# Side-chain edits in a minibinder against CsaA

The target is the bacterial protein CsaA: MNKAEIVYDDFAKVEMRLGKIVEVKDFTRARNPSYKVCVDFGDLGQRWSSAQIKNYSEEELLGRPVVCVVNMPPRNIAGFKSEVLVMGVPNEAGETILLQPSHDAVLGSEVF

The starting design is a minibinder of 68 residues: GLSEEEVRELIQIIAEYYVGQYRRGELTFKQLDDKLWDAWDFLLNNAEDPDAFDDLNVDTILRRFGLA

This is the structural model for those sequences.
């Protein structure tokens, strides 16, 4: 069930930040139904990601706060450079439900 | 990188080859699908302009053969 125990320094290596989706595009050439999303991290700039989140409409996604891992190498997915990992958990149907803060939070801030 | 014409020609050739194997019973449908998606991803990752193919995927290719 559980991964091996870690120390704080292991956790601290993963940089997770609050962003906001500012652009959504279909990613129909990808194997799994996906969007390409542009995530705004405020002063840290904008980065693109691909995510299997077609359970959301584009209207629901635009302006949505999201939590991203930002310090992994980009991945090439069907010719698209995916720069950050948008974080989620599955619902009962196995669809991705996006993580976000429950209250207003500072754009670009690091998850601790 | 591969031109748009090269990507379109290569995926058609590869699809004809694997669909032939499927129709002869040498592949299951899942194996055909997996092989086509692997080839498609490879071609797109080497394409000069992968955004030229936003209207295509393996499902549209299989439809050309009556399999999707």
């Amino acid at each position: 069930m559980n991964k091996a125990e870690i120390v704080y320094d292991d956790f601290a290596k993963v940089e997770m930040r609050l962003g906001k989706i500012v652009e959504v595009k279909d990613f129909t050439r990808a194997r799994n139904p996906s969007y390409k999303v542009c995530v705004d991290f405020g002063d840290l700039g904008q980065r693109w990601s691909s995510a299997q989140i077609k359970n959301y409409s584009e209207e629901e996604l635009l302006g949505r706060p999201v939590v991203c891992v930002v310090n992994m190498p980009p991945r090439n997915i069907a010719g698209f450079k995916s720069e950050v990992l948008v974080m989620g958990v599955p619902n009962e149907a196995g669809e991705t439900i996006l993580l976000q803060p429950s209250h207003d939070a500072v754009l670009g801030s690091e998850v601790f | 990188g591969l031109s748009e014409e090269e990507v379109r020609e290569l995926i058609q050739i590869i699809a004809e080859y694997y669909v032939g194997q499927y129709r002869r019973g040498e592949l299951t449908f899942k194996q055909l699908d997996d092989k086509l998606w692997d080839a498609w991803d490879f071609l797109l990752n080497n394409a000069e302009d992968p955004d030229a193919f936003d209207d295509l995927n393996v499902d549209t290719i299989l439809r050309r053969f009556g399999l999707a």

The site consists mainly of two stretches of the target. One is a loop, T28 to R31, in which the positively charged R29 and R31 flank the small A30. The other runs from strand residues N76 and I77 into a loop at A78 and G79, where little side-chain bulk shields the backbone.

The binder meets both stretches with its second helix, which carries D33, D34, W37, W40, D41, L44 and N45. The following loop adds P50, D51, D54 and N57. All structures and binding outcomes described here are computed predictions, and none has been measured in an experiment.

## L44D

L44D gives a worse predicted binder than the starting design. The binder's L44, on the second helix, rests against target residues R29 and A78. With aspartate there, the binder cannot be placed reliably on the target. A short, charged side chain probably cannot replace leucine's nonpolar contact, even with an arginine nearby.

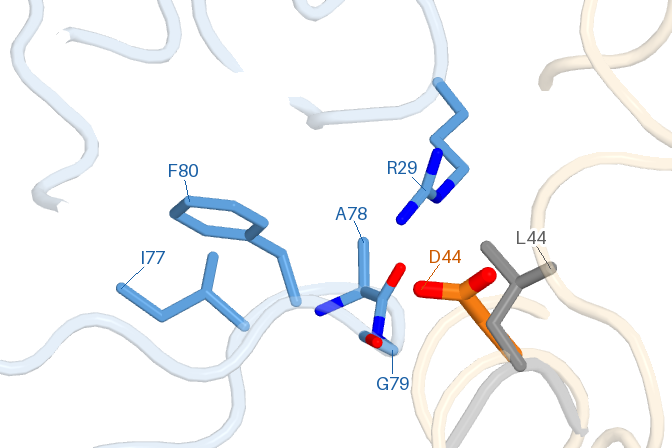
L44D is overlaid on the earlier design's pose, with the old side chain gray, the new one orange and target residues R29 and I77 to F80 blue. In every panel, a dashed line is a polar contact in that particular model; the text goes by what most predictions agree on, which may be fewer bonds.

## D51E

For this binder, D51E is predicted to be binding-neutral. The binder's loop residue D51 forms salt bridges with target R29 and K36, and glutamate keeps both. The loop seems able to accommodate an extra methylene group when the charge is preserved. The starting design remains the best design so far.

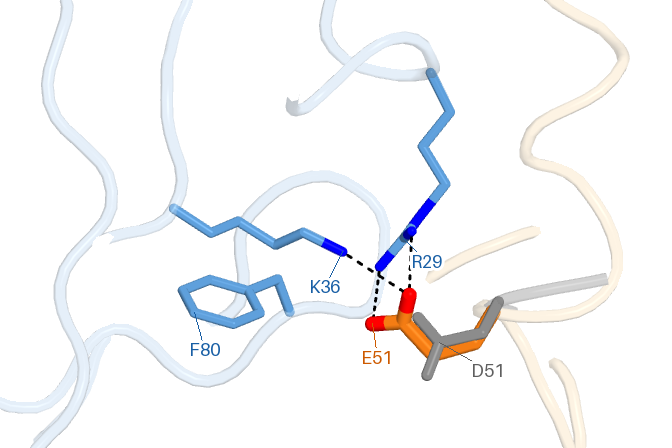
D51E is shown with target residues R29, K36 and F80.

## D33Y

Computed scoring of D33Y against the target places it far above the best design so far. On the binder's second helix, position 33 exchanges a salt bridge with target R31 for packing against the same residue, and binder W37 gains contact with target A78.

Arginine offers a flat guanidinium group and a hydrocarbon stem as well as a charge. An aromatic ring can lie against these while binder D34 still supplies the opposite charge, a division of labor that may explain the gain. D33Y is carried forward.

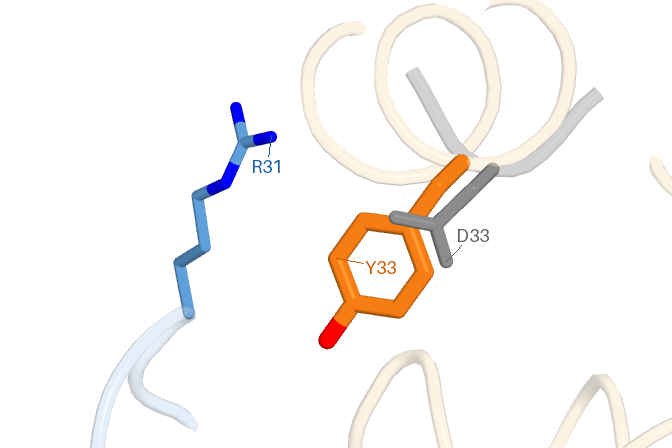
D33Y is shown with target residue R31.

## L56E

Versus the best design so far, L56E is predicted to bind worse. Either side chain at this binder loop position only grazes target T28 and R29, but contacts shift along the helix. Binder Y33 leaves target R31, and binder W37 and D41 let go of target A78. Instead, binder W37 and W40 engage target R29, and binder D38 pairs with target R31. Leucine may therefore matter indirectly, by supporting the binder's shape.

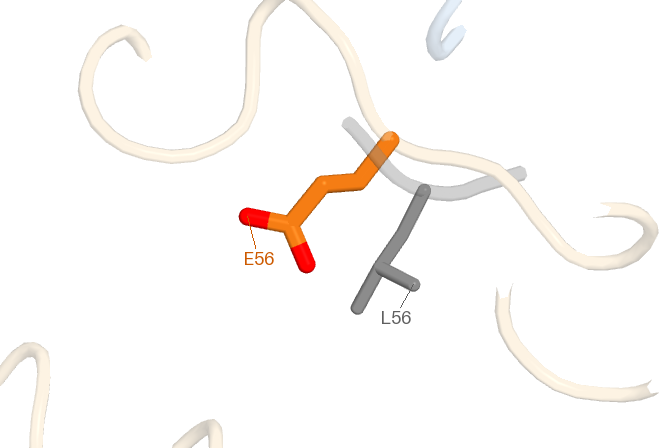
L56E is shown in close-up, with no target residue near enough to draw.

## D41N

D41N brings essentially no change in predicted binding. Aspartate and asparagine at this position on the binder's second helix both form a hydrogen bond to the backbone of target A78. The contact appears to need a polar group of suitable reach more than a charge. The design keeps D41.

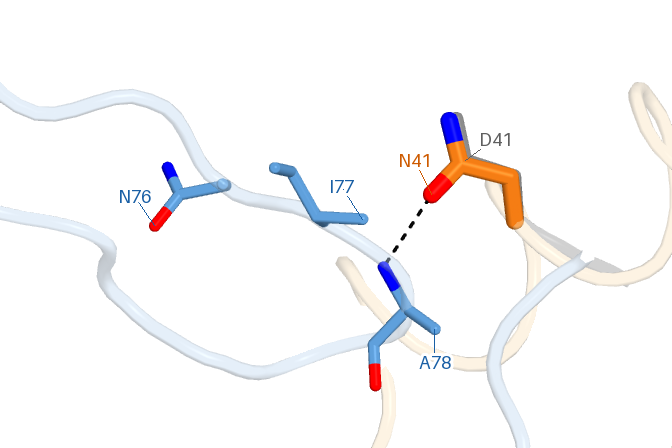
D41N is shown with target residues N76, I77 and A78.

## W37Q

In this binder, W37Q is expected to hinder binding severely. From the middle of the second helix, binder W37 lies against target A30, R31 and A78, spanning both stretches of the site. The glutamine variant yields no dependable model of the complex, plausibly because a flexible amide cannot cover the same surface as a broad indole ring.

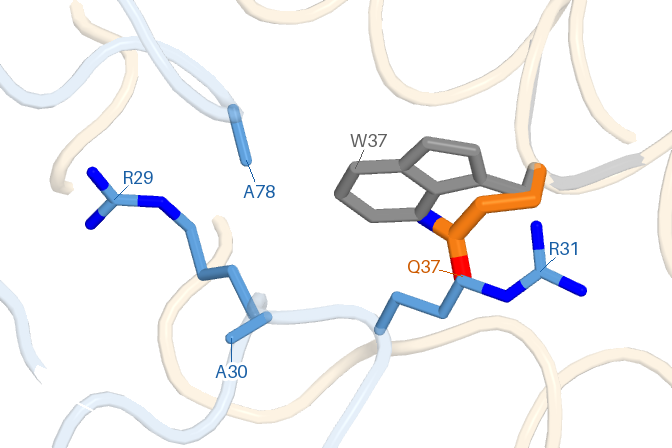
W37Q is overlaid on the earlier design's pose beside target residues R29, A30, R31 and A78.

## Y33L

The prediction places Y33L far below the best design so far. Binder Y33 lies against target R31, whereas leucine makes no lasting contact with the target. Binder D34 also loses its salt bridge to R31, which pairs with binder D38 and D41 instead. Binder W37 and D41 lose target A78, although binder W40 gains a hydrogen bond to the backbone of target R29. Hydrophobicity alone seems insufficient at position 33.

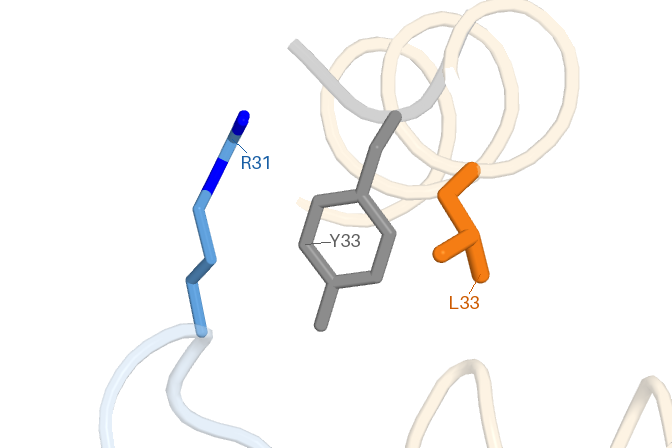
Y33L is shown with target residue R31.

## Y33E

Compared with the best design so far, Y33E is modelled as binding far worse. Glutamate finds no stable partner on the target, despite a charge complementary to target R31, and the surrounding contacts rearrange just as they do with leucine. That two such different replacements give the same pattern suggests that the tyrosine ring helps hold the arginine in a favorable position.

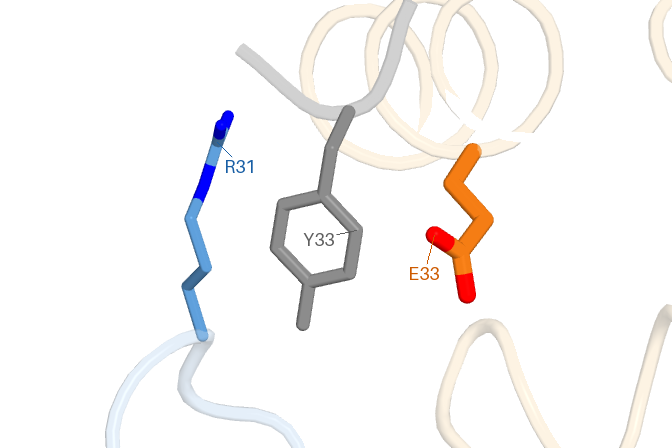
Y33E is shown with target residue R31.

## D34Q

D34Q makes a far worse predicted binder. The salt bridge from the binder's helical D34 to target R31 becomes a neutral hydrogen bond, and neighboring binder Y33 loses its packing on that arginine. Acid and ring appear to cooperate, with the charge holding R31 where tyrosine can meet it. Glutamine is also longer than aspartate, so geometry may contribute.

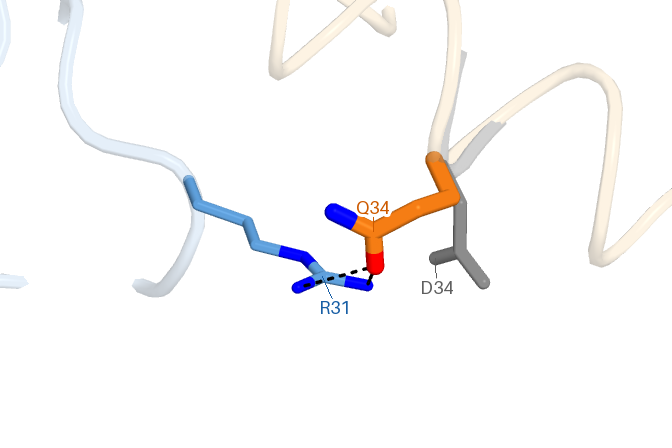
D34Q is shown with target residue R31.

## D55G

For this binder, D55G is predicted to help binding. The binder's loop residue D55 has no persistent target contact, but glycine forms a hydrogen bond through its backbone to target T28, taking over from the backbone of binder D54. Binder W40 and N45 also gain hydrogen bonds to the target backbone, at R29 and A78 respectively.

Glycine permits backbone angles that other residues disfavor, which may let the loop settle more comfortably against the target. D55G is carried forward with D33Y.

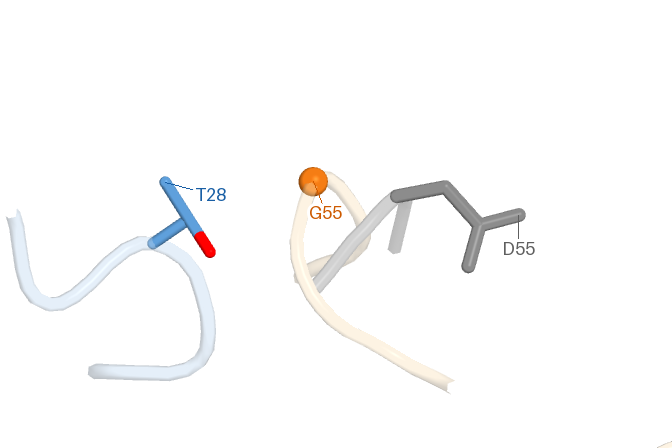
D55G is shown with target residue T28.

## D51E again

Computed scoring of D51E in this new background places it about level with the best design so far. Here binder D51 forms a salt bridge only with target R29, and glutamate merely brushes that residue. Losing the pairing seems to cost little, perhaps because binder D54 also pairs with R29. The design keeps D51.

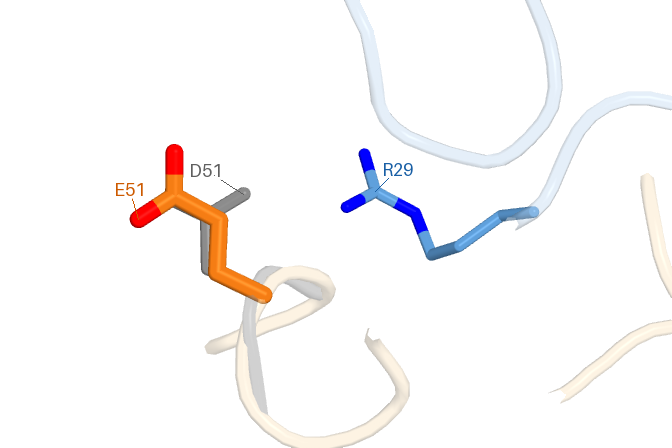
D51E is shown with target residue R29.

## L44R

Versus the best design so far, L44R is expected to bind far worse. Binder L44 fits against target R29 and A78, and with arginine in its place no convincing bound arrangement emerges. Extra length and repulsion from target R29 are possible causes. Since aspartate also fares poorly, the loss of a compact nonpolar side chain is the simpler shared explanation.

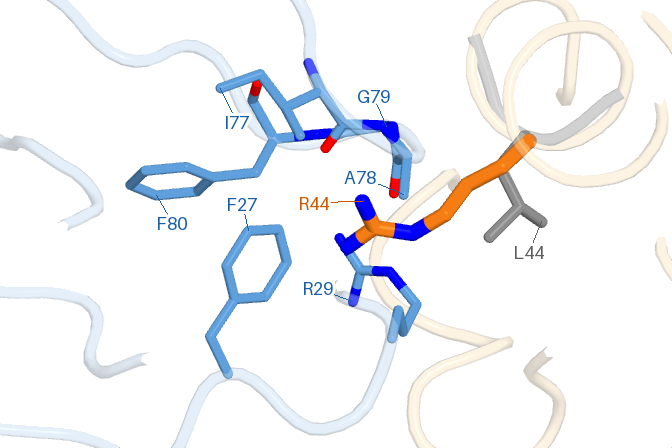
L44R is overlaid on the earlier design's pose beside target residues F27, R29 and I77 to F80.

## L56D

L56D yields a far worse binder in the prediction. Like leucine, aspartate at this binder loop position scarcely reaches target T28 and R29. Yet binder Y33 loses target R31, and binder W37 trades target I77 and A78 for R29. Salt bridges gained from binder D51 and D54 to target K36 do not compensate. Both acids tried at position 56 thus disturb the aromatic contacts, consistent with a structural role for leucine.

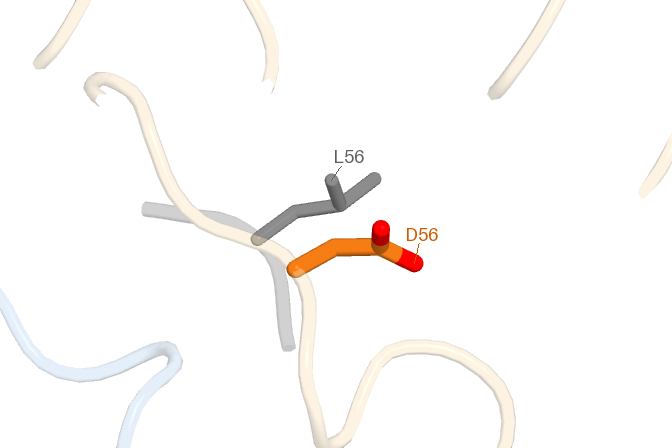
L56D is shown in close-up, with no target residue within drawing range.

## L44F

For this binder, L44F is predicted to hinder binding greatly. The packing of binder L44 against target R29 and A78 gives way to a complex whose geometry is uncertain. Phenylalanine preserves nonpolar character, so the likely difficulty is fitting its larger, rigid ring into the space that leucine occupies.

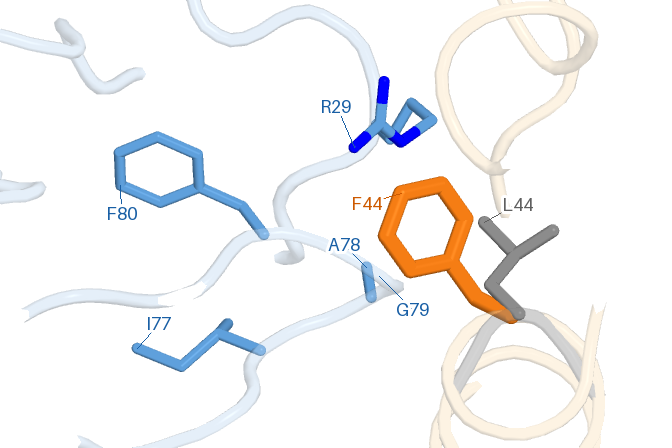
L44F is overlaid on the earlier design's pose beside target residues R29 and I77 to F80.

## R64Y

The computed ranking puts R64Y roughly level with the best design so far. Position 64 lies on the binder's third helix, where neither arginine nor tyrosine keeps contact with the target. That probably explains why so large a chemical change matters so little. The edit is not carried forward.

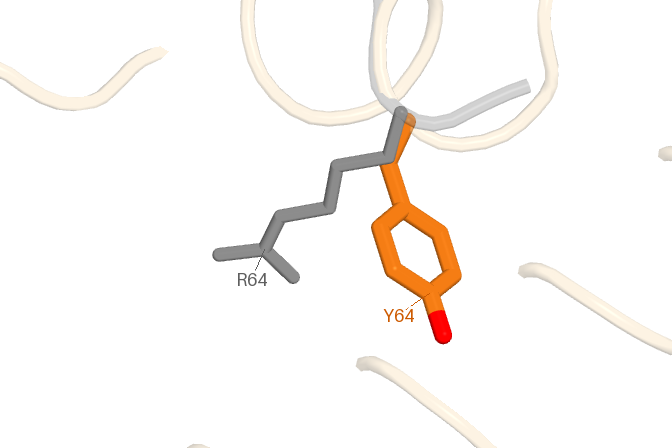
R64Y is shown in close-up, with no target residue near enough to draw.

## D51F

Against the best design so far, D51F is predicted to bind far worse. The edit removes the binder loop carboxylate that pairs with target R29, and the variant has no reliable placement on the target. The lost salt bridge is unlikely to be the whole reason, since glutamate is tolerated with little contact. A bulky, nonpolar ring may distort the loop, or negative charge may help even without direct pairing.

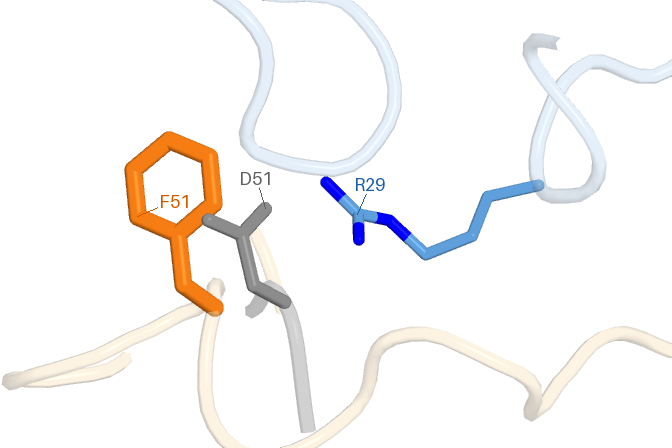
D51F is shown with target residue R29.

## L44I

L44I produces a far worse predicted binder. Isoleucine at binder position 44 still touches target A78 but loses leucine's contact with target R29. The two side chains are the same size, but isoleucine branches closer to the backbone. Together with the other replacements here, this suggests that the site selects for leucine's particular shape.

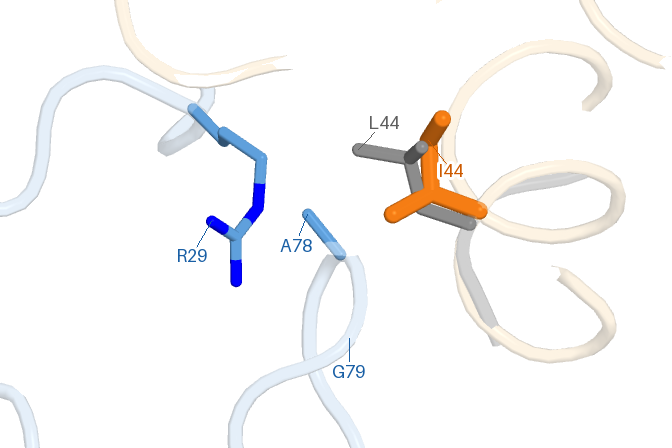
L44I is shown with target residues R29, A78 and G79.

## N45T

In this binder, N45T is expected to hinder binding. Near the end of the second helix, binder N45 rests on target N76 and forms hydrogen bonds to the target backbone at N76, A78 and G79. Threonine retains only the packing. Its short, hydroxyl-bearing side chain probably cannot reproduce the reach and the donor and acceptor arrangement of the amide, and the design keeps N45.

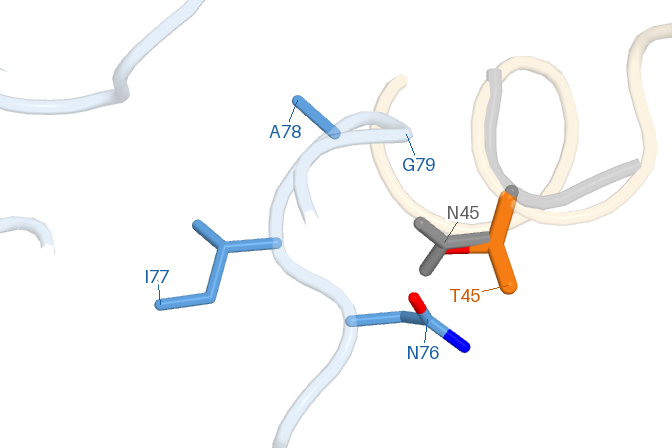
N45T is shown with target residues N76, I77, A78 and G79.

## The final design and what the target asks of a binder

The best design overall combines D33Y and D55G and is predicted to bind far better than the start, with a confidently modelled interface. Its sequence is: GLSEEEVRELIQIIAEYYVGQYRRGELTFKQLYDKLWDAWDFLLNNAEDPDAFDGLNVDTILRRFGLA

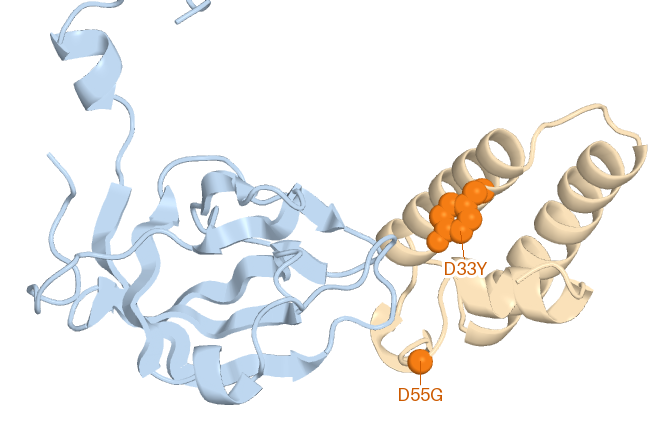
The whole final complex is shown with the target pale blue, the binder pale orange and the edits D33Y and D55G as orange spheres.

The predictions favor a binder helix that joins the two stretches of the site. At target R31, they favor a ring and an acid together, supplied by binder Y33 and D34. The broad ring of binder W37 spans target A30, R31, I77 and A78, while binder L44 fits against target R29 and A78 better than any replacement tried.

Polar groups around this core engage the target backbone. Binder W40 bonds to target R29, binder position 41 reaches target A78 with either aspartate or asparagine, and the amide of binder N45 serves target N76, A78 and G79. In the binder's loop, the favored arrangement has P50 against target G79, the acids D51 and D54 beside target R29, and G55 and N57 hydrogen-bonded to target T28.

On the binder, the predictions argue against leucine or an acid at position 33, glutamine at 34 or 37, a charged, aromatic or differently branched residue at 44, threonine at 45 and phenylalanine at 51. They also disfavor an acid in place of L56, which hardly meets the target but appears to support the residues that do.